Biochemist: The target is a Trm112p-like protein from Bacteroidota: MKKDLINKLCCPFDKNELELQIFAEDLSEDIREGILICPSCKRYYPIIHGIPIMSPDEYREKELELPIINRWKNQLKTSTVENFRVIEK

The starting antibody Fv, numbered sequentially along each chain, is: VH: EVQLLESGGGLVQPGGSLRLSCAASGFTVSSYPMSWVRQAPGKGLEWVSAITRSGRYTYYADSVKGRFTISRDNSKNTLYLQMNSLRAEDTAVYYCVKEDPKSTEEEETYSASWGRGTTVTVSS VL: QSVLTQPPSVSEAPGQRVTIACSGSSSKTRGYLVSWYQQLPGKAPTLLIYYNKKRPSGVSDRFSGSKSGTSASLAISGLQSEDEADYYCAAFDPLKSLDVFGGGTKVTVL

Backbone model:
């Protein structure tokens, strides 16, 4: 994913700007792994193999995503995830 | 009560400019994503432009990119569409749209409020 | 080339059910959230359906929305003369932050 693509991405539900956290880049500085978070609804959209998963909840496969999200657990700040959303307390 | 009142339409020659205004009441324009949608006579709806809640990003249909600029003035609670290099195909009723996605833990709702529109006619 | 295709018109007798299709031209539209708008003659559009199938407060349950794959549908049951209007499907492309409207469907009550 090119870094300037963030300027075009919005939450599918809120049409809100997304907050990006980068976990891995390739040698061209393209994003390979990261997470996009809607600050309004707290939905997250993972970047997996350089592809942002910008789908509504019913079109996503939690079982395919969870192992990858769990790998990022230590890099996620004070947040946990549930039902495609970040829970902050 | 939410109200959107468009103004600034009129008759203009090709190549001319107009600035549309959308005066908002009952809400703060800087708190919601807003857009312009147009409808040519006897035709369907066409999305034209949008501005994000924060105002950081603006988006445009390819047909207007480089010619139209969406903006807002928070002190006047008003959304604008600056239209330059107008063409005959820009002839339409222009609607201001306020979107309200509500994002709570228990409720995911959406509403869209439309103004009554302002007419732009581009003719020789 | 419209991303969303609707039939230009449909007609039914009062009390009947009418269905309006909204077909996506690309596999990418499978993940889009669809809205439906009613436009009465000479009026601004109003929202009937959002997020594929949800109704705003105050919208009659005679209106229902559904989506399967790249195809969405609006149904109007118990058709009444005041339902005579143009109906538009709309979708949001979150990868480009662009709204897309279908071409619209004129509903005529016979």
């Amino acid at each position: 994913m090119k870094k300037d693509l963030i300027n075009k991405l919005c939450c599918p539900f809120d049409k809100n700007e997304l907050e990006l956290q980068i976990f891995a880049e390739d040698l061209s500085e393209d994003i390979r792994e990261g997470i996009l978070i809607c600050p309004s609804c707290k939905r997250y959209y993972p970047i997996i193999h350089g592809i942002p998963i910008m789908s509504p909840d019913e079109y996503r496969e939690k079982e395919l995503e969870l192992p990858i999200i769990n790998r990022w657990k230590n890099q996620l700040k004070t947040s946990t995830v549930e039902n495609f959303r970040v829970i902050e307390k | 009560e939410v109200q959107l009142l468009e103004s600034g339409g009129g008759l203009v020659q090709p190549g001319g400019s107009l600035r549309l205004s959308c005066a908002a009441s009952g809400f703060t324009v800087s708190s919601y994503p807003m857009s312009w949608v147009r409808q040519a006579p006897g035709k369907g709806l066409e999305w034209v432009s949008a501005i994000t809640r924060s105002g950081r990003y603006t988006y445009y249909a390819d047909s207007v990119k480089g010619r139209f600029t969406i903006s807002r003035d928070n002190s006047k609670n008003t959304l604008y569409l600056q239209m330059n290099s107008l063409r005959a195909e820009d002839t339409a009723v222009y609607y201001c749209v306020k979107e309200d996605p509500k994002s709570t833990e228990e409720e995911e709702t959406y509403s869209a409020s439309w103004g009554r529109g302002t007419t732009v006619t581009v003719s020789s | 080339q419209s991303v969303l295709t609707q039939p230009p018109s449909v007609s039914e007798a009062p009390g009947q059910r009418v269905t309006i299709a909204c077909s996506g031209s690309s596999s990418k539209t499978r993940g889009y959230l669809v809205s439906w708008y009613q436009q009465l003659p000479g009026k601004a559009p109003t929202l009937l359906i959002y997020y594929n199938k949800k109704r705003p407060s105050g919208v009659s349950d005679r209106f229902s929305g559904s989506k399967s794959g790249t195809s969405a549908s609006l149904a109007i049951s118990g058709l009444q003369s005041e339902d005579e209007a143009d109906y538009y499907c709309a979708a949001f492309d979150p990868l480009k932050s662009l709204d897309v409207f279908g071409g619209g469907t004129k509903v005529t009550v016979l």

Structural biologist: All structures and binding outcomes here are computed estimates, untested by experiment.

Biochemist: Would VH Y57H + VL F92L + VL D99E leave the antibody binding any differently?

Structural biologist: Yes, far more weakly, by prediction. Originally, VH Y57 hydrogen-bonds to target N7, VL F92 rests on target C10, P12 and K15, and VL D99 forms a salt bridge with that lysine. Smaller side chains and a longer acid may disturb this fit, but the candidate has no reliable pose to inspect. The starting design remains the baseline.

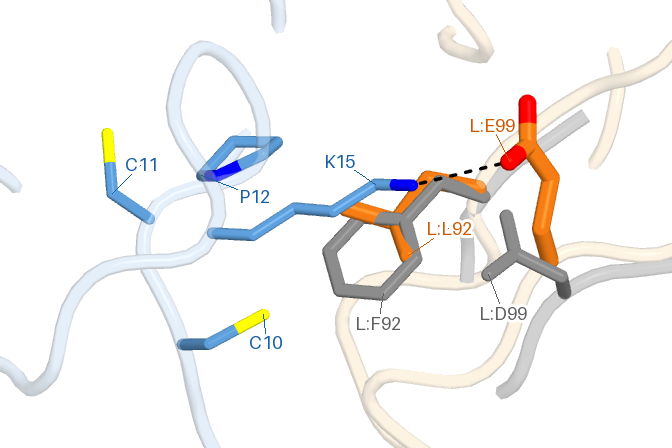
VL F92L and D99E near target C10, P12 and K15, with old side chains gray, new ones orange and target residues blue. Throughout, dashed lines are the polar contacts of just the one model drawn; the text goes by what most predictions agree on, which may be fewer bonds.

Biochemist: What's the verdict on VL R30K + L33T + K96Y?

Structural biologist: Unfavourable, with much weaker predicted binding and an uncertain pose. VL R30 and K96 only graze the target, whereas VL L33 lies against target F13 and P56. A small, polar threonine plausibly covers that hydrophobic patch less well.

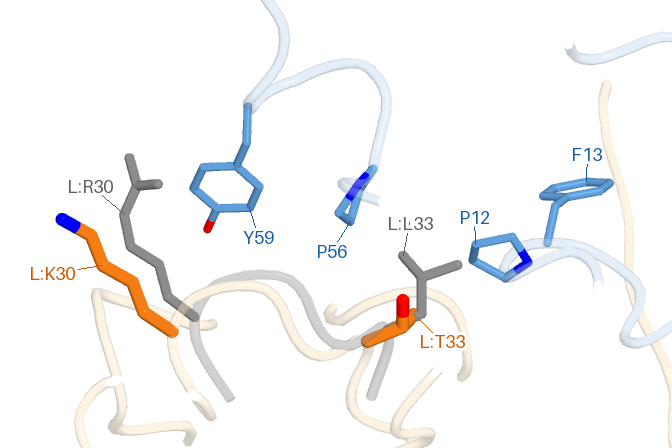
VL L33T and R30K beside target F13, P56 and Y59.

Biochemist: Is VL F92Y + K96S + S97Y worse at binding than the baseline?

Structural biologist: Yes, it is predicted to be far worse. VL S97 normally hydrogen-bonds to the backbone of target K8. Tyrosine could crowd that close approach, while VL 92 adds a hydroxyl to a packing site, though the new contacts are unresolved.

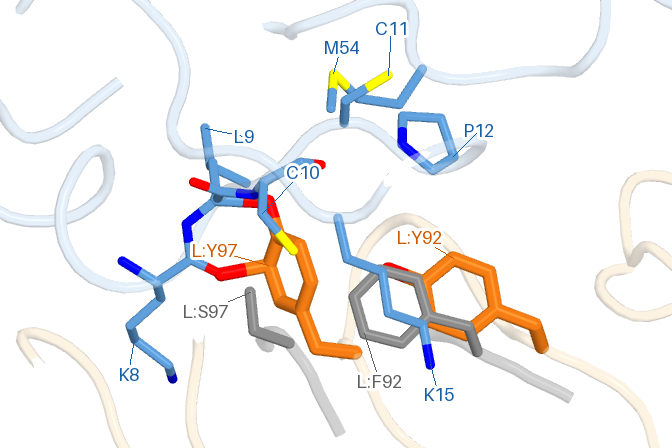
VL F92Y and S97Y near target K8, C10, P12 and K15.

Biochemist: What is the net effect of VH S103A + VH Y110L + VL F92D?

Structural biologist: A large predicted loss, with no dependable pose. In the baseline, VH S103 touches target C41 and VH Y110 brushes target K15. Aspartate at VL 92 replaces a broad ring with a short charged group, probably a poor partner for target C10 and P12.

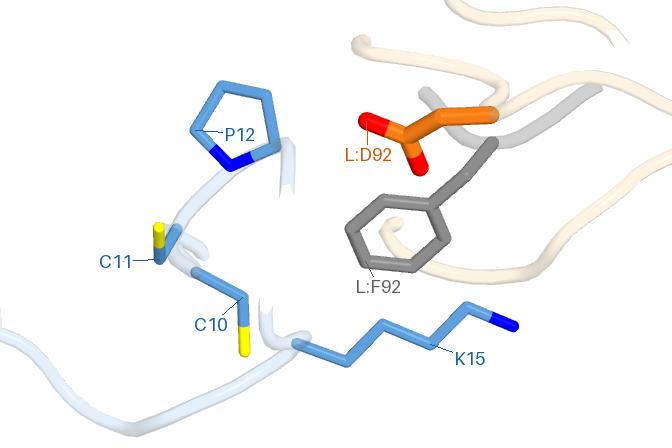
VL F92D overlaid on the baseline pose, near target C10, P12 and K15.

Biochemist: What happens to affinity with VH S54K + VL F92D?

Structural biologist: Predicted affinity falls sharply. The VL ring goes again, along with the VH serine that hydrogen-bonds to target E17. Lysine could in principle pair with that glutamate, but no convincing pose emerges.

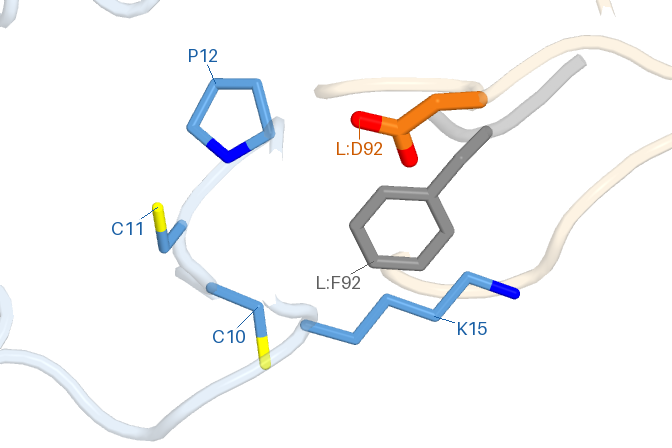
VL F92D placed on the baseline pose, beside target C10, P12 and K15.

Biochemist: With VH P33N + R56Y, would binding get stronger?

Structural biologist: No, it is expected to weaken. VH P33 just reaches target D14, and VH R56 lies against target E17. Losing a positive charge beside that acid may matter, but the new arrangement is uncertain.

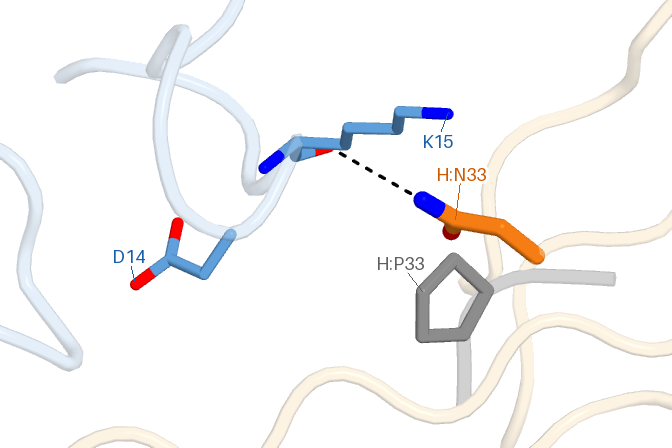
VH P33N near target D14 and K15.

Biochemist: Would VH P101R + VL P94F + VL L95I bind any differently?

Structural biologist: Yes, far more weakly in the model, with no settled pose. VH P101 originally touches target D14. VL P94 makes a backbone hydrogen bond to target C10 and, with VL L95, covers target M54. Replacing that rigid proline may reshape the VL loop, though no single change can be blamed.

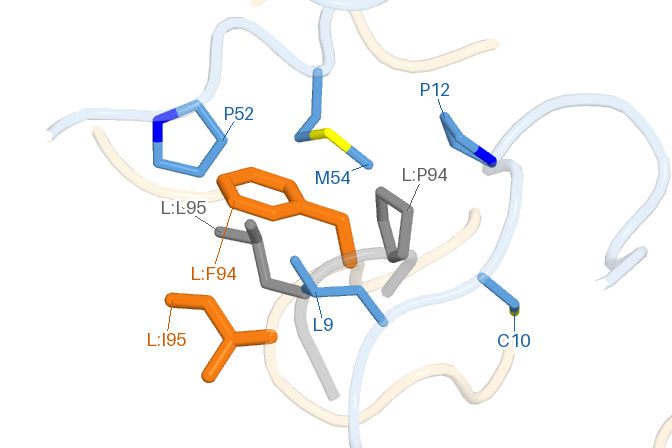
VL P94F and L95I near target L9, C10, P12 and M54.

Biochemist: And the verdict on VH Y57F + VL G31N + VL F92V?

Structural biologist: Strongly unfavourable, as predicted binding goes. VH 57 loses the hydroxyl available for bonding to target N7, and valine at VL 92 offers less packing surface. VL G31 had little contact to lose. Without a trustworthy pose, these remain possible explanations.

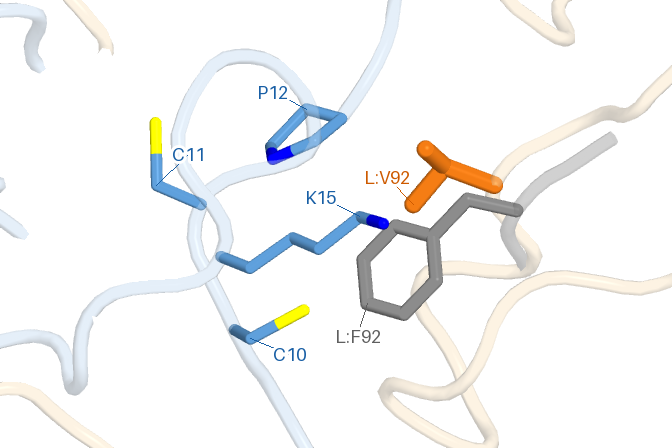
VL F92V beside target C10, P12 and K15.

Biochemist: Is VH S103I + VL L33V + VL S97V worse than the baseline?

Structural biologist: Yes, predicted binding is worse, and the pose is unclear. Valine at VL 97 cannot make serine's side-chain hydrogen bond to target K8. VL 33 also shortens beside target F13, while VH 103 grows beside target C41.

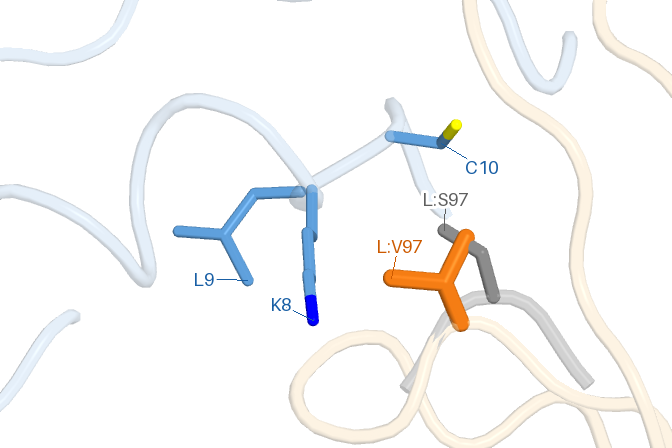
VL S97V near target K8, L9 and C10.

Biochemist: What is the net effect of VH E108K + VL F92W?

Structural biologist: A large computed loss. VH E108 forms salt bridges with target R43 and R85, so lysine would be expected to turn attraction into repulsion. Tryptophan may also be too bulky at VL 92, but there is no credible pose to check.

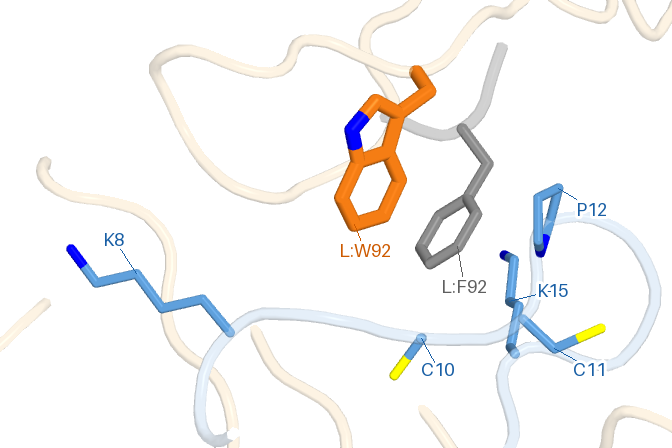
VL F92W overlaid on the baseline pose, near target C10, P12 and K15.

Biochemist: What happens to affinity with VH R53S + VL S97T?

Structural biologist: Modelled affinity falls. VH R53 only skims target N16 and S40, and threonine keeps a hydroxyl for target K8. The old contacts offer no clear explanation, and the new ones are unresolved.

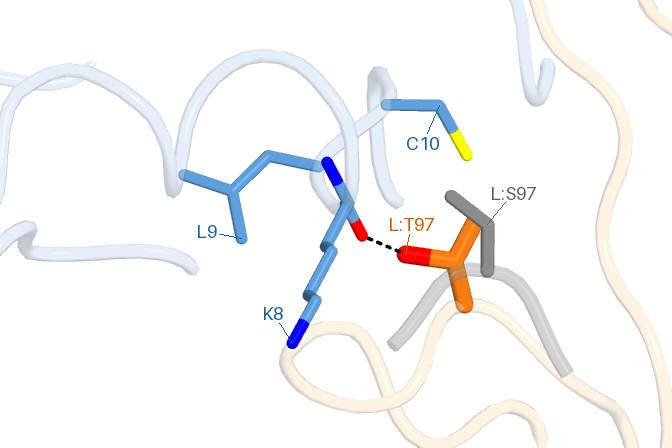
VL S97T beside target K8, L9 and C10.

Biochemist: Would VH Y59N + VL F92E + VL L95F strengthen binding?

Structural biologist: No, it is predicted to weaken greatly, with no firm pose. Both rings lying on target C10 give way to polar groups, and VL 95 grows against target L9 and M54. Disrupted packing is a reasonable guess.

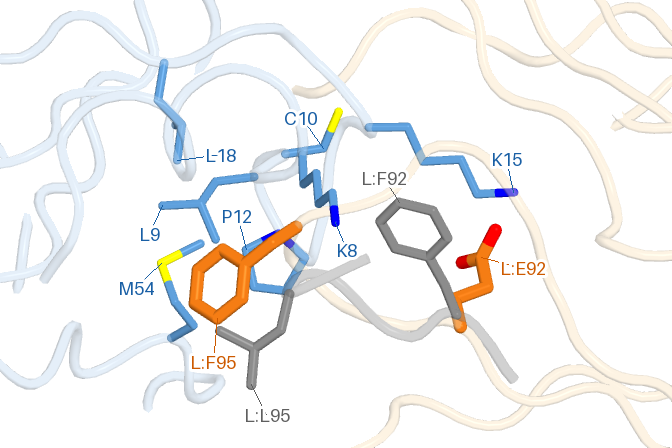
VL L95F and F92E placed on the baseline pose, near target L9, C10, P12 and M54.

Biochemist: Would VH P33F + VH P101Y + VL G31A bind any differently?

Structural biologist: Yes, more strongly, by prediction. VH F33 now packs against target K15, where proline only grazed D14. VH Y101 extends its reach from target D14 to F13 and C41, and VL A31 turns a glancing contact into packing on target Y59. VH R53 also gains a hydrogen bond to the target D14 backbone. Larger side chains seem to fill spare room, though their shares are inseparable. This candidate becomes the baseline.

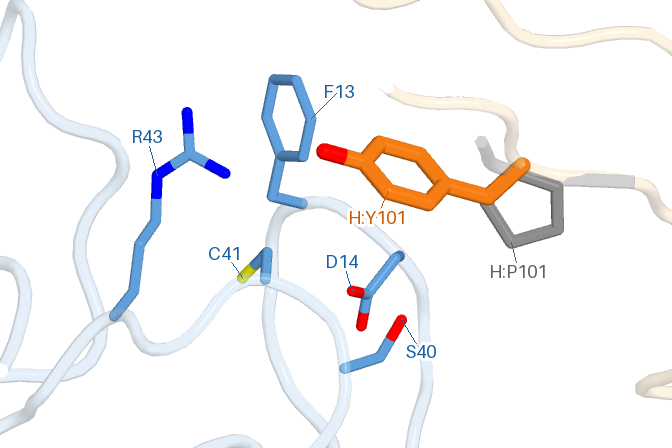
VH P101Y near target F13, D14 and C41.

Biochemist: What's the verdict on VH Y101R + VL K53N?

Structural biologist: Favourable: predicted binding improves. Arginine gives up tyrosine's contact with target C41, but hydrogen-bonds to the target F13 backbone and lies along D14 and K15, despite that lysine's like charge. VL 53 has no lasting contact before or after. Elsewhere, VH Y57 and T58 engage target K8, and VH E105 meets target R85. The earlier losing candidate with this arginine also altered VL 94 and 95, so context may matter. Both changes join the baseline.

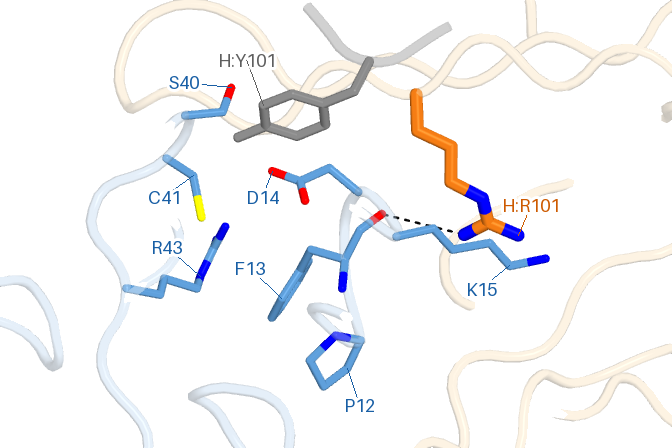
VH Y101R beside target F13, D14, K15 and C41.

Biochemist: Is VH Y57Q + VH Y59R + VL F92Y worse than this baseline?

Structural biologist: Yes, far worse in the prediction. VH Q57 bonds to target E17 through backbone, but loses tyrosine's hydrogen bond to N7 and packing on K8. VH R59 still bonds to the target K8 backbone and adds N7, while VL Y92 trades target C10 for P12. The new VH T58 and E105 contacts disappear. A looser hold around target K8 may contribute.

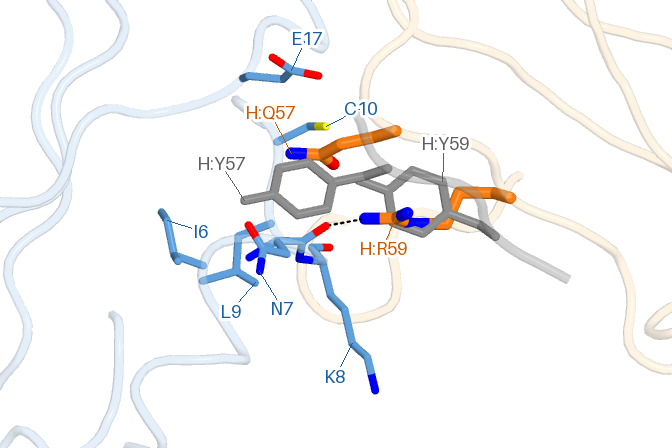
VH Y57Q and Y59R near target N7, K8 and E17.

Biochemist: What is the net effect of VH Y59Q + T104S?

Structural biologist: A net loss in predicted binding. Glutamine hardly reaches target K8, which tyrosine both packed against and hydrogen-bonded. VH Y57 and T58 lose their hydrogen bonds nearby, suggesting that the ring supports its neighbours. VH 104 stays peripheral, shifting from target S40 and C41 to R85. The baseline stands.

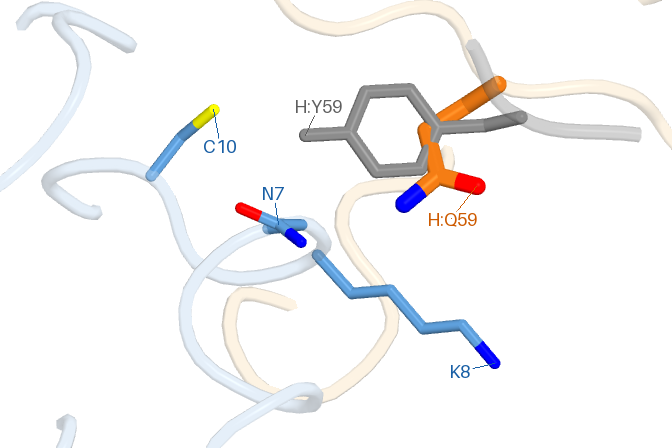
VH Y59Q beside target N7, K8 and C10.

Biochemist: Which design comes out best?

Structural biologist: The one carrying VH P33F + VH P101R + VL G31A + VL K53N. It is predicted to bind far better than the start, with a moderately confident interface: VH: EVQLLESGGGLVQPGGSLRLSCAASGFTVSSYFMSWVRQAPGKGLEWVSAITRSGRYTYYADSVKGRFTISRDNSKNTLYLQMNSLRAEDTAVYYCVKEDRKSTEEEETYSASWGRGTTVTVSS VL: QSVLTQPPSVSEAPGQRVTIACSGSSSKTRAYLVSWYQQLPGKAPTLLIYYNNKRPSGVSDRFSGSKSGTSASLAISGLQSEDEADYYCAAFDPLKSLDVFGGGTKVTVL

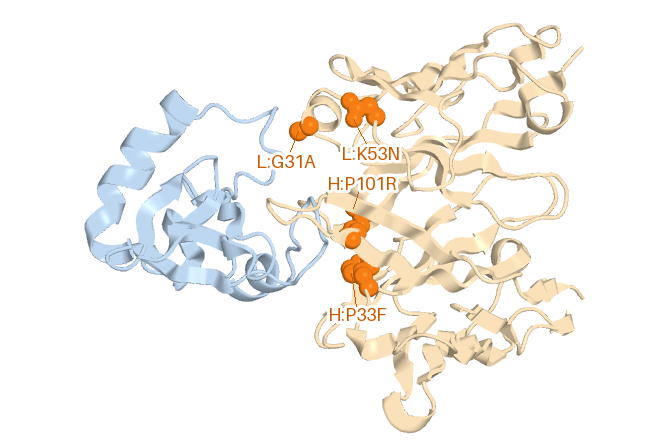
The final complex, with the target pale blue, the binder pale orange and changed side chains as orange spheres.

Biochemist: So what does this target want from a binder?

Structural biologist: The predictions favour a close fit along target N7 to E17. Target K15 is flanked by acids at VH 99 and VL 99 and phenylalanines at VH 33 and VL 92. The exposed target backbone takes hydrogen bonds from tyrosines at VH 57 and 59, serine at VL 97 and arginines at VH 53 and 101, while small hydroxyl side chains at VH 52 and 54 meet target E17.

They also favour nonpolar cover: VL L33 on target F13 and P56, VL P94 and L95 on target M54, and VL A31 on target Y59. An acid at VH 108 complements target R43.

They argue against reversing that charge or replacing VH Y57, VH Y59, VL S97 or especially VL F92, where every candidate with a substitution fares far worse. All those changes come in combinations, so the case against any single one remains an inference.